The target is the Cupin 2 barrel domain protein from Halobacteria.

Target sequence: MTHVPRAELLQQLDGADSDSARVVDTESMTVGLKRYREGPANEKGLREHTDDELYYILDGSGTIAVGDAVHSVAPGDVLYVEKGTSHDVQEVDEALTVLKVLAE

Starting nanobody, numbered sequentially along the chain: QVQLQESGGGLVQAGGSLRLSCAASGSTSRIKATGWYRQAPGKEREFVAAISRTGFTVYADSVKGRFTISRDNAKNTVYLQMNSLKPEDTAVYYCAVYTIGSFEFNYWGQGTQVTVSS

A model of the two together, with the target as the first chain:
């Protein structure tokens, strides 16, 4: 996919079995939207990846731990997680919509 | 479409060693990384180690220096060499992979029990 309109991404996120919408899906890169629901420590796949990760916060608010540091995030924020660094979405105050990039 | 089979678990005395194996079958060309997780009774599943397609390795702090992850591409098998085992390492160990297009580890094995006696 070269171009995915915002409306199509949001439709994927609102789908019955999806909390993610994918844009780029290659051997070296995964890019898409991810939604995290309001509440305490959000369940996710796992904390460590072998890829570099970048988060761009599109909407919502909460806290994300990266290594030993905890960051309050808001729309427009960029968060970079170097490969091998533990990370976790800890508290979601307003449902987060995040553009997420994993790069090998 | 990826199936994972763990083996090599068992009972071992503290200070001993075990080697776990994770054999992958199916769409193995789509695997980007393989990891090991463990879960003790009454505790949440926790990360142990992972190895990427390119050979980059990551270890949980609690196992660094004691555990080594490695891969044999010819056999589509990933190994976890566990040395200097402690009673705290007692858990069910799960192999997992994540594939092209996933943000998360999306295929899991059935688990293999590791019990470390004091």
């Amino acid at each position: 996919m070269t171009h995915v309109p915002r409306a199509e991404l949001l439709q994927q996120l609102d789908g019955a079995d999806s909390d993610s919408a994918r844009v780029v899906d290659t051997e070296s890169m995964t890019v898409g939207l991810k939604r995290y629901r309001e509440g305490p420590a959000n369940e996710k796949g796992l904390r460590e990846h072998t890829d570099d990760e970048l988060y761009y916060i599109l909407d919502g608010s909460g806290t994300i731990a990266v290594g030993d540091a905890v960051h309050s995030v808001a729309p427009g924020d960029v968060l970079y997680v170097e490969k091998g660094t533990s990370h976790d979405v800890q508290e979601v105050d307003e449902a987060l919509t995040v553009l997420k990039v994993l790069a090998e | 479409q990826v199936q994972l089979q763990e083996s090599g678990g068992g009972l071992v005395q503290a200070g001993g060693s075990l080697r776990l194996s994770c054999a992958a079958s199916g769409s193995t060309s789509r695997i980007k990384a393989t990891g090991w997780y463990r879960q003790a009774p009454g505790k949440e599943r926790e990360f142990v180690a992972a190895i990427s397609r390119t050979g980059f390795t990551v270890y949980a702090d609690s196992v660094k220096g004691r555990f080594t992850i490695s891969r044999d591409n010819a056999k589509n098998t990933v190994y976890l060499q566990m040395n200097s085992l402690k009673p705290e390492d007692t858990a069910v160990y799960y192999c997992a992979v994540y594939t092209i297009g996933s943000f998360e580890f999306n295929y899991w094995g059935q688990g293999t029990q590791v019990t470390v006696s004091s």

All structures here are modelled, and changes in binding are judged by a computed score for the interface rather than by experiment.

The first design combines K32F in CDR1 with F105L in CDR3, and its predicted affinity is about the same as that of the starting nanobody, which remains the reference. The binder's Lys32 forms a salt bridge with target Asp51, whereas Phe32 rests against Glu27. Leu105 loses the contact Phe105 makes with target Leu46. The pose shifts and new framework contacts appear, which may offset these losses.

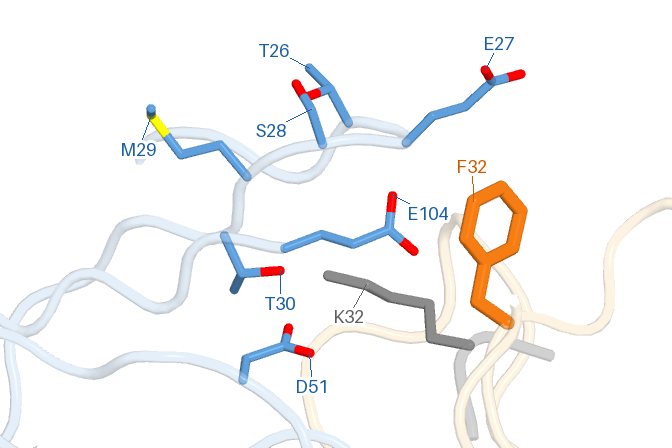
K32F near target Glu27 and Asp51, with the old side chain in gray, the new one in orange and target residues in blue. Each close-up shows one of several predicted models, with close polar atoms joined by dashes; only those that persist from model to model count as bonds in the text.

Pairing I51V in CDR2 with I100V in CDR3 leaves the modelled interaction essentially unchanged, and neither replacement is kept. Position 51 only grazes target Thr50 with either side chain. Ile100 lies against target Asp25, Thr26 and Glu27, which the shorter valine hardly reaches, so that packing seems to contribute little.

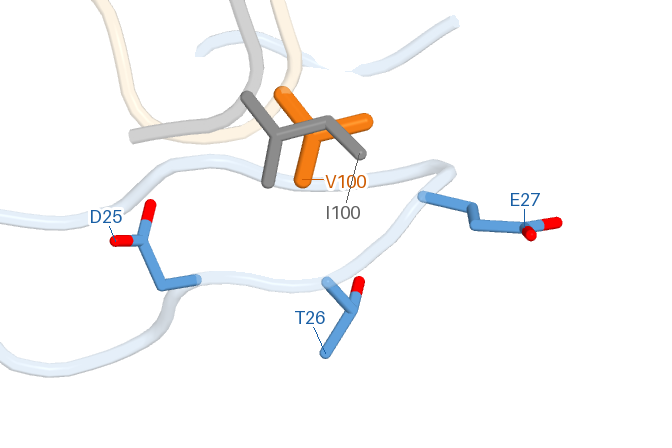
I100V beside target Asp25, Thr26 and Glu27.

With G101D in CDR3, the nanobody is predicted to bind more weakly than the reference. The Gly101 backbone hydrogen-bonds to target Arg22 and Asp25, while Asp101 keeps only the bond to Arg22. The binder's Phe103 also loses its backbone bond to target His49. The loop may accommodate a side chain poorly here, and a carboxylate near Asp25 could add repulsion.

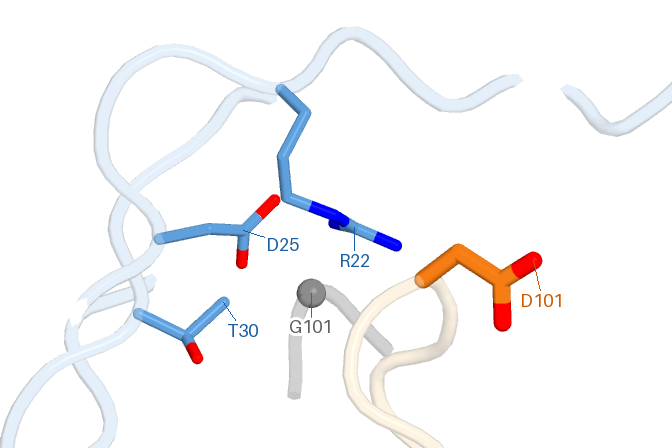
G101D with target Arg22, Asp25 and Thr30.

S102G, at the next CDR3 position, lowers predicted affinity. Both serine and glycine merely brush the target around Thr30 and Leu102, so direct contacts do not explain the result. The salt bridge from binder Glu104 to target Lys34 disappears, as does the packing of binder Trp108 on target Leu46, perhaps because a second consecutive glycine loosens the loop.

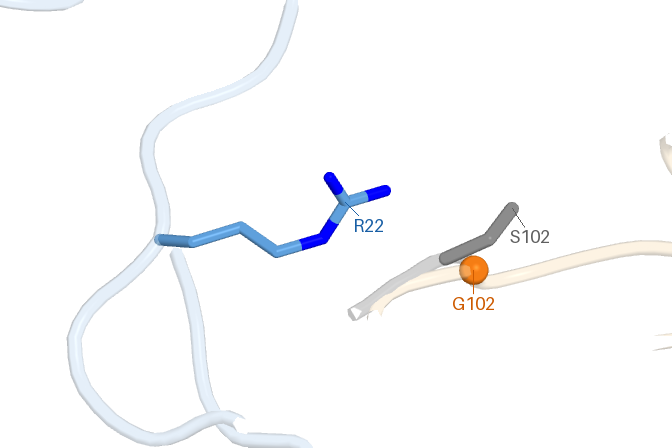
S102G near target Arg22.

The CDR2 replacement F56H makes the modelled interaction far weaker. Phe56 spreads across target Thr50, Lys83 and Gly84, but histidine retains only Lys83. Nearby, the binder's Arg53 loses both its salt bridge with target Glu104 and its hydrogen bond to the Glu27 backbone. A smaller, more polar ring appears to cover this patch too poorly to hold CDR2 in place.

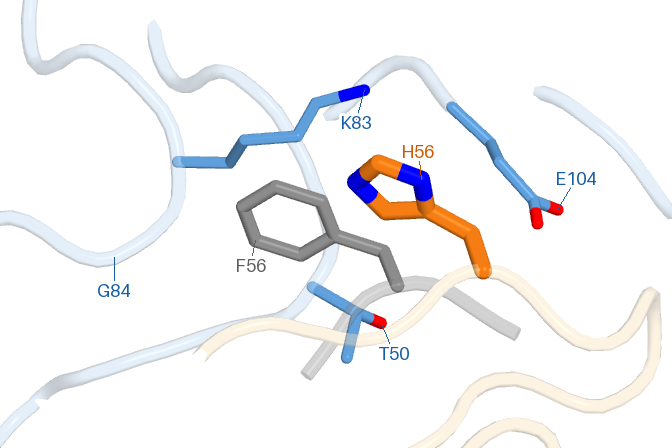
F56H among target Thr50, Lys83, Gly84 and Glu104.

I51L is level with the reference by the score and is not carried forward. The faint contact of Ile51 with target Thr50 gives way to no consistent contact at all. Together with the earlier valine, this suggests that the interface is indifferent to which of these aliphatic residues sits here.

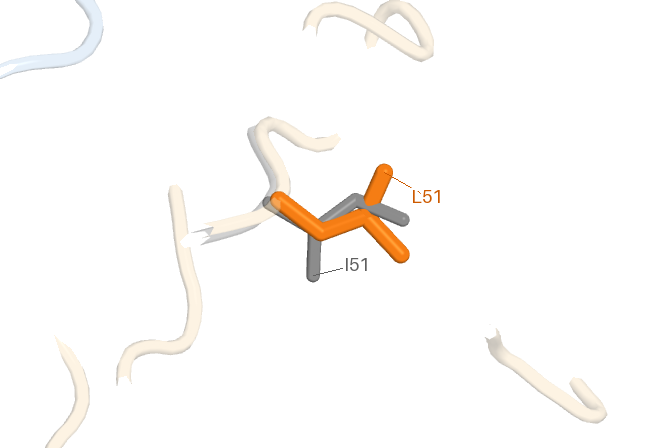
I51L, with no target residue close enough to be drawn.

The replacement F103S in CDR3 is predicted to destabilize the complex. Phe103 lies on the target's strands, touching Thr30, Val31, Gly32, Lys100 and Leu102, and its backbone bonds to His49. Serine keeps only the contact with Leu102. Glycine in a strand leaves room for a flat ring, and a small polar side chain probably leaves that surface uncovered.

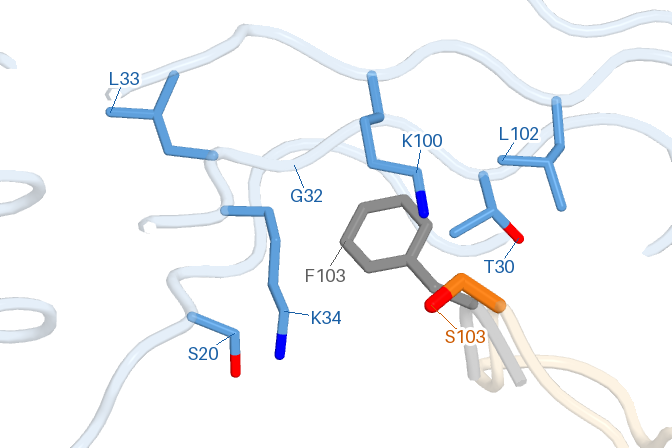
F103S facing target Thr30, Gly32, Lys100 and Leu102.

G101Y gives a design that is inferior by the score. Tyr101 preserves glycine's backbone bonds to target Arg22 and Asp25 and also packs against both. Elsewhere, however, the binder's Lys32 trades its salt bridge with target Asp51 for a hydrogen bond to Thr30, and CDR2 loses contacts. Since aspartate also does worse, glycine's small size or backbone freedom may be what matters.

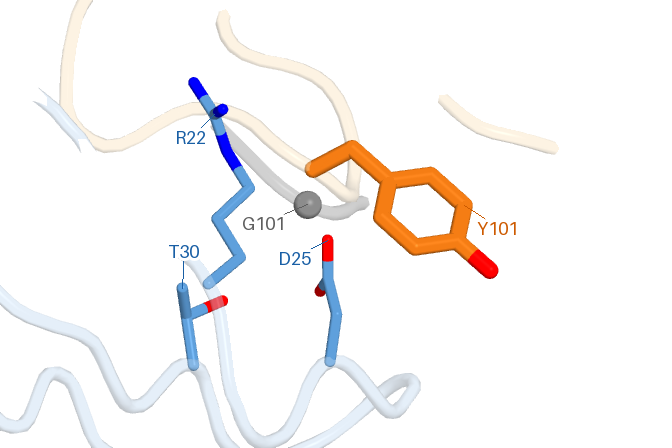
G101Y with target Arg22, Asp25 and Thr30.

Predicted affinity falls sharply with S52T in CDR2. Ser52 sits against target Thr50, but with threonine the model cannot place the nanobody reliably, so there are no new contacts to interpret. One possibility is that the added methyl group does not fit this close approach.

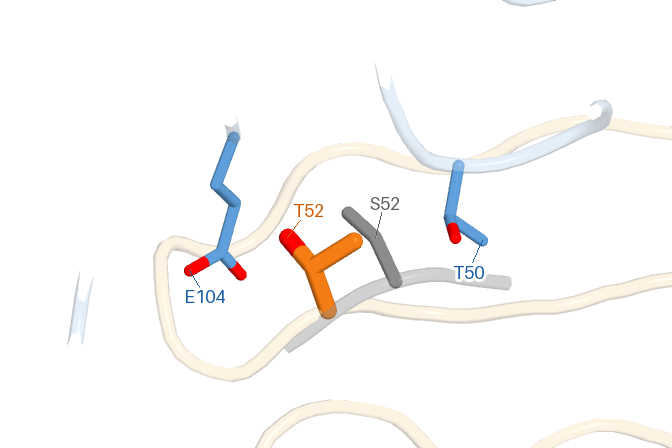
S52T near target Thr50 and Glu104.

A design carrying R53L, also in CDR2, is predicted to bind more weakly. Arg53 packs against target Glu27, hydrogen-bonds to its backbone and forms a salt bridge with target Glu104. Leucine gives up all of this and only skims Glu104. This acidic region seems to call for a long, positively charged side chain.

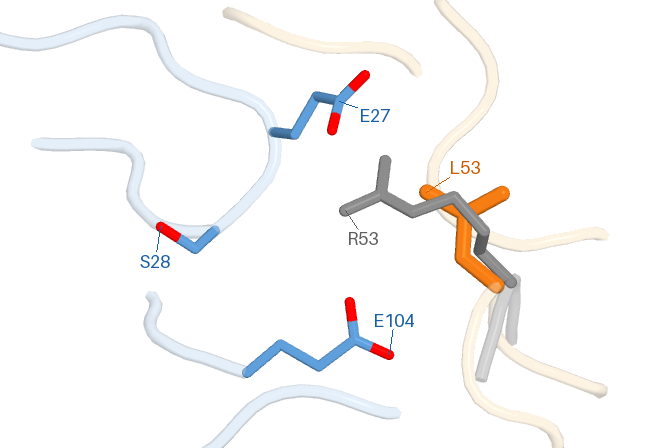
R53L with target Glu27, Ser28 and Glu104.

The CDR3 pair E104F and F105H is predicted to stabilize the complex, and this design becomes the reference. The binder's Glu104 forms a salt bridge with target Lys34, whereas Phe104 packs on Gly32, Lys34 and Leu102. His105 makes no lasting contact, giving up the one Phe105 has with target Leu46.

The pose shifts as well. Phe104 takes over part of the surface that Phe103 covered, and Phe103 now lies along target Arg22 to Asp25. The binder's Lys32 leaves target Asp51 for the Glu27 backbone, coming close to the like charge of Arg47, and framework Tyr37 bonds to the backbone of target Lys44. Having two rings on the strands plausibly helps, but neither replacement is tested alone, so the gain belongs to the pair.

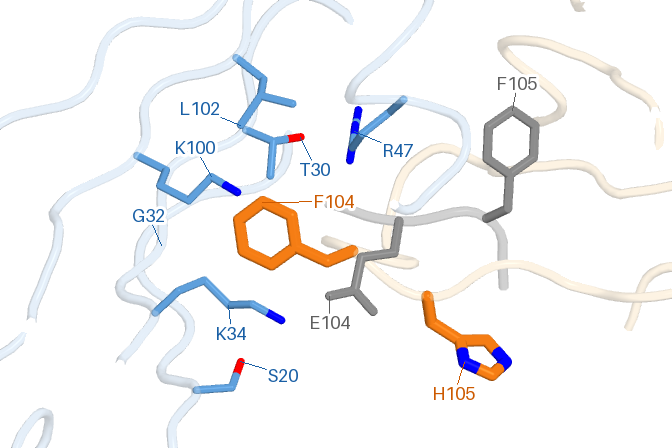
E104F and F105H, with the old binder laid onto the new pose, near target Gly32, Lys34, Arg47 and Leu102.

Combining F56V in CDR2 with N106G in CDR3 weakens the modelled interaction relative to the new reference. Val56 touches target Lys83 and Glu104 but loses the phenyl ring's contacts with Thr50 and Gly84. Asn106 packs on target Leu46 and bonds to its backbone, and glycine does neither. The pose moves again. Either loss could be responsible, although the first echoes F56H.

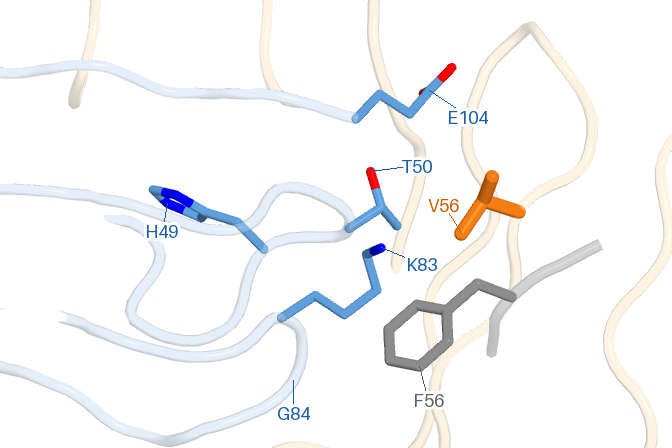
F56V among target His49, Thr50, Lys83, Gly84 and Glu104.

Y98E together with T99N, both in CDR3, leaves predicted affinity about where it is, and the reference stands. Tyr98 packs on target Leu46 and Arg47 and hydrogen-bonds to Thr50 and Asp51. Glu98 keeps the packing but bonds to the backbone of Leu46 and Arg47 instead. Position 99 swaps a marginal contact with target Asp25 for one with Arg47, and the binder's Ser102 loses a backbone bond to Asp25. Gains and losses appear to balance.

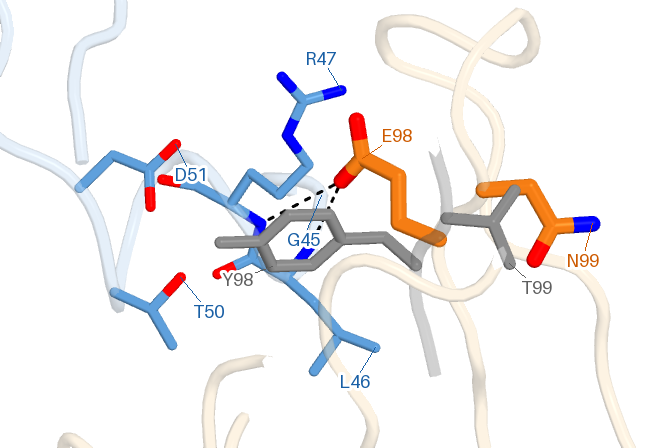
Y98E and T99N near target Leu46, Arg47, Thr50 and Asp51.

Y98F is inferior to the reference by the score. The ring still lies against target Leu46 and Arg47, but without the hydroxyl it cannot hydrogen-bond to Thr50 or Asp51. The binder's Phe103 also loses a backbone bond to Arg47. Packing alone seems insufficient here, since both tyrosine and glutamate add polar bonds.

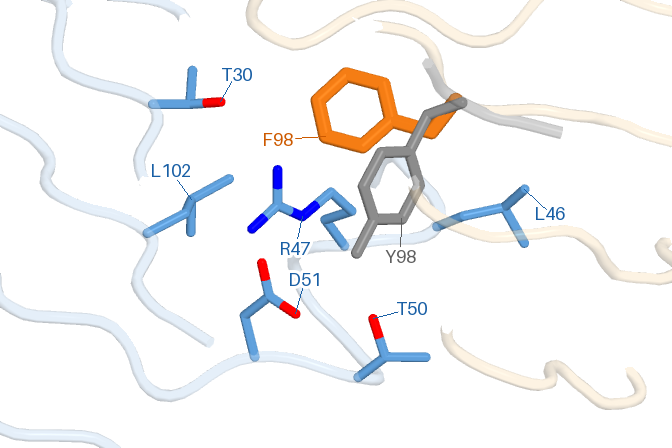
Y98F with target Leu46, Arg47, Thr50 and Asp51.

With A33H in CDR1, predicted affinity is lower. Ala33 packs against target Thr50, and histidine makes a hydrogen bond to it instead. Meanwhile the binder's Lys32 loses its bond to the target Glu27 backbone, and Thr54 parts from target Glu104. The larger side chain may displace its neighbors at a cost that the new bond does not repay.

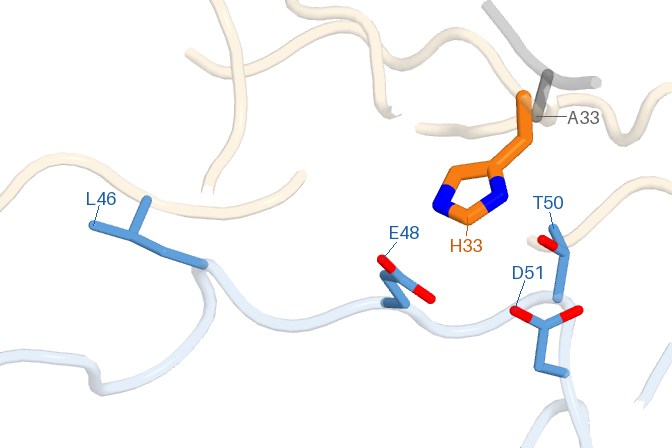
A33H near target Leu46, Glu48, Thr50 and Asp51.

The modelled interaction gets weaker with F103Q. In the reference pose, Phe103 covers target Arg22, Val23, Val24 and Asp25, with backbone bonds to Asp25 and Arg47. Glutamine keeps the Asp25 bond and adds one to the Val31 backbone, but packs only on Arg22. The binder's Tyr98 also loses its bonds to target Thr50 and Asp51. As with serine in the earlier pose, a polar residue seems a poor substitute for the broad ring.

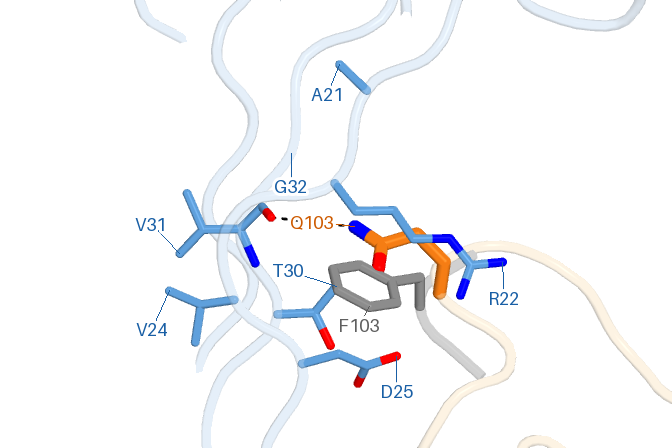
F103Q with target Arg22, Val24, Asp25 and Val31.

G35Y in CDR1 is predicted to destabilize the complex. Gly35 is only just in reach of target Leu46, while tyrosine hydrogen-bonds to the Glu48 backbone. The pose shifts, separating framework Tyr37 from the target Lys44 backbone and framework Arg45 from target Glu43. The added bulk probably takes space that this stretch of the target needs to settle against the framework.

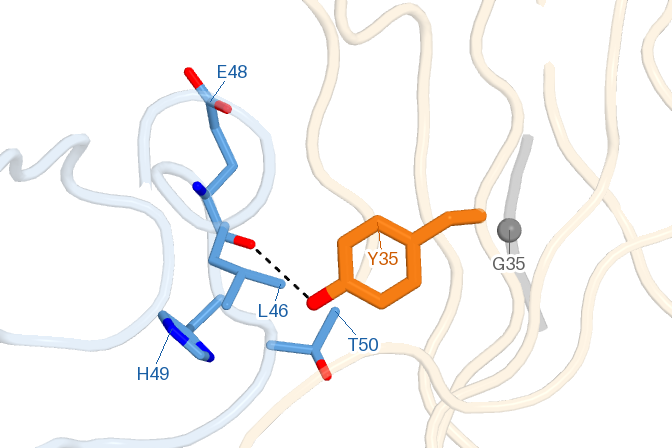
G35Y beside target Leu46, Glu48, His49 and Thr50.

With Y98E alone, the nanobody is predicted to bind more tightly, and the replacement is kept. In place of tyrosine's hydrogen bonds to target Thr50 and Asp51, Glu98 bonds to the backbone of Leu46 and Arg47, extends its packing to Gly45 and forms a salt bridge with Arg47. The binder's Lys32 gains a salt bridge with target Asp25. A carboxylate suits backbone amides and arginine, and it may also ease the repulsion between Lys32 and Arg47. Neither salt bridge appears in the design that includes T99N, which suggests that the asparagine cancels the benefit.

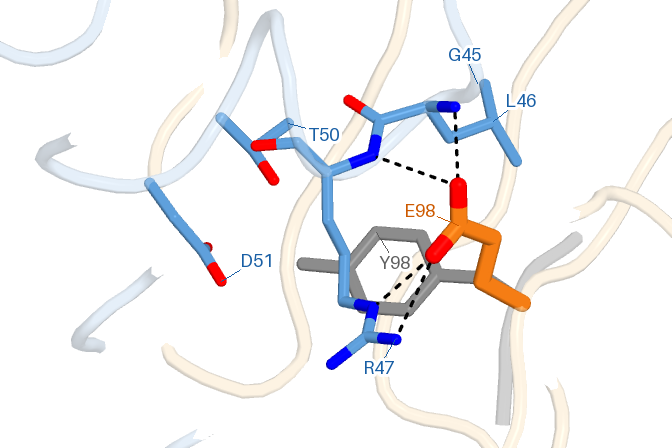
Y98E with target Gly45, Leu46, Arg47, Thr50 and Asp51.

This design, carrying Y98E, E104F and F105H, is the best overall. It is far superior to the starting nanobody by the score, and its interface is predicted with confidence.

Final sequence: QVQLQESGGGLVQAGGSLRLSCAASGSTSRIKATGWYRQAPGKEREFVAAISRTGFTVYADSVKGRFTISRDNAKNTVYLQMNSLKPEDTAVYYCAVETIGSFFHNYWGQGTQVTVSS

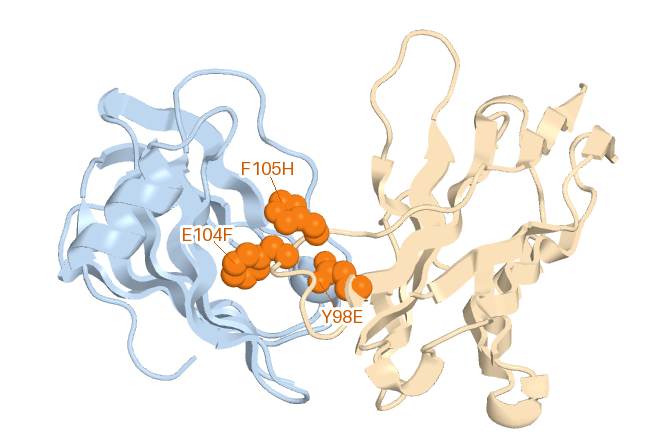
The final complex, with the target in pale blue, the binder in pale orange and side chains that differ from the start as orange spheres.

Against this target, the predictions favor aromatic rings on the strands and charges matched to the surface around them. Binder Phe103 covers target Arg22 to Asp25, and Phe104, introduced together with His105, covers Thr30, Gly32, Lys100 and Leu102. In CDR2, Phe56 spans target Thr50, Lys83 and Gly84. Position 98 does best with glutamate facing target Arg47 and the adjacent backbone, while position 53 favors arginine reaching target Glu27 and Glu104. Binder Tyr37 and Asn106 add bonds to the target backbone at Lys44 and Leu46, though neither is varied alone.

The predictions also favor keeping Ala33, Gly35, Ser52 and Gly101 small and retaining Ser102, while position 51 tolerates other aliphatic residues. They argue against smaller or more polar replacements for the rings at 56 and 103, purely hydrophobic side chains at 53 and 98, and extra bulk that gains a local contact while disturbing those around it.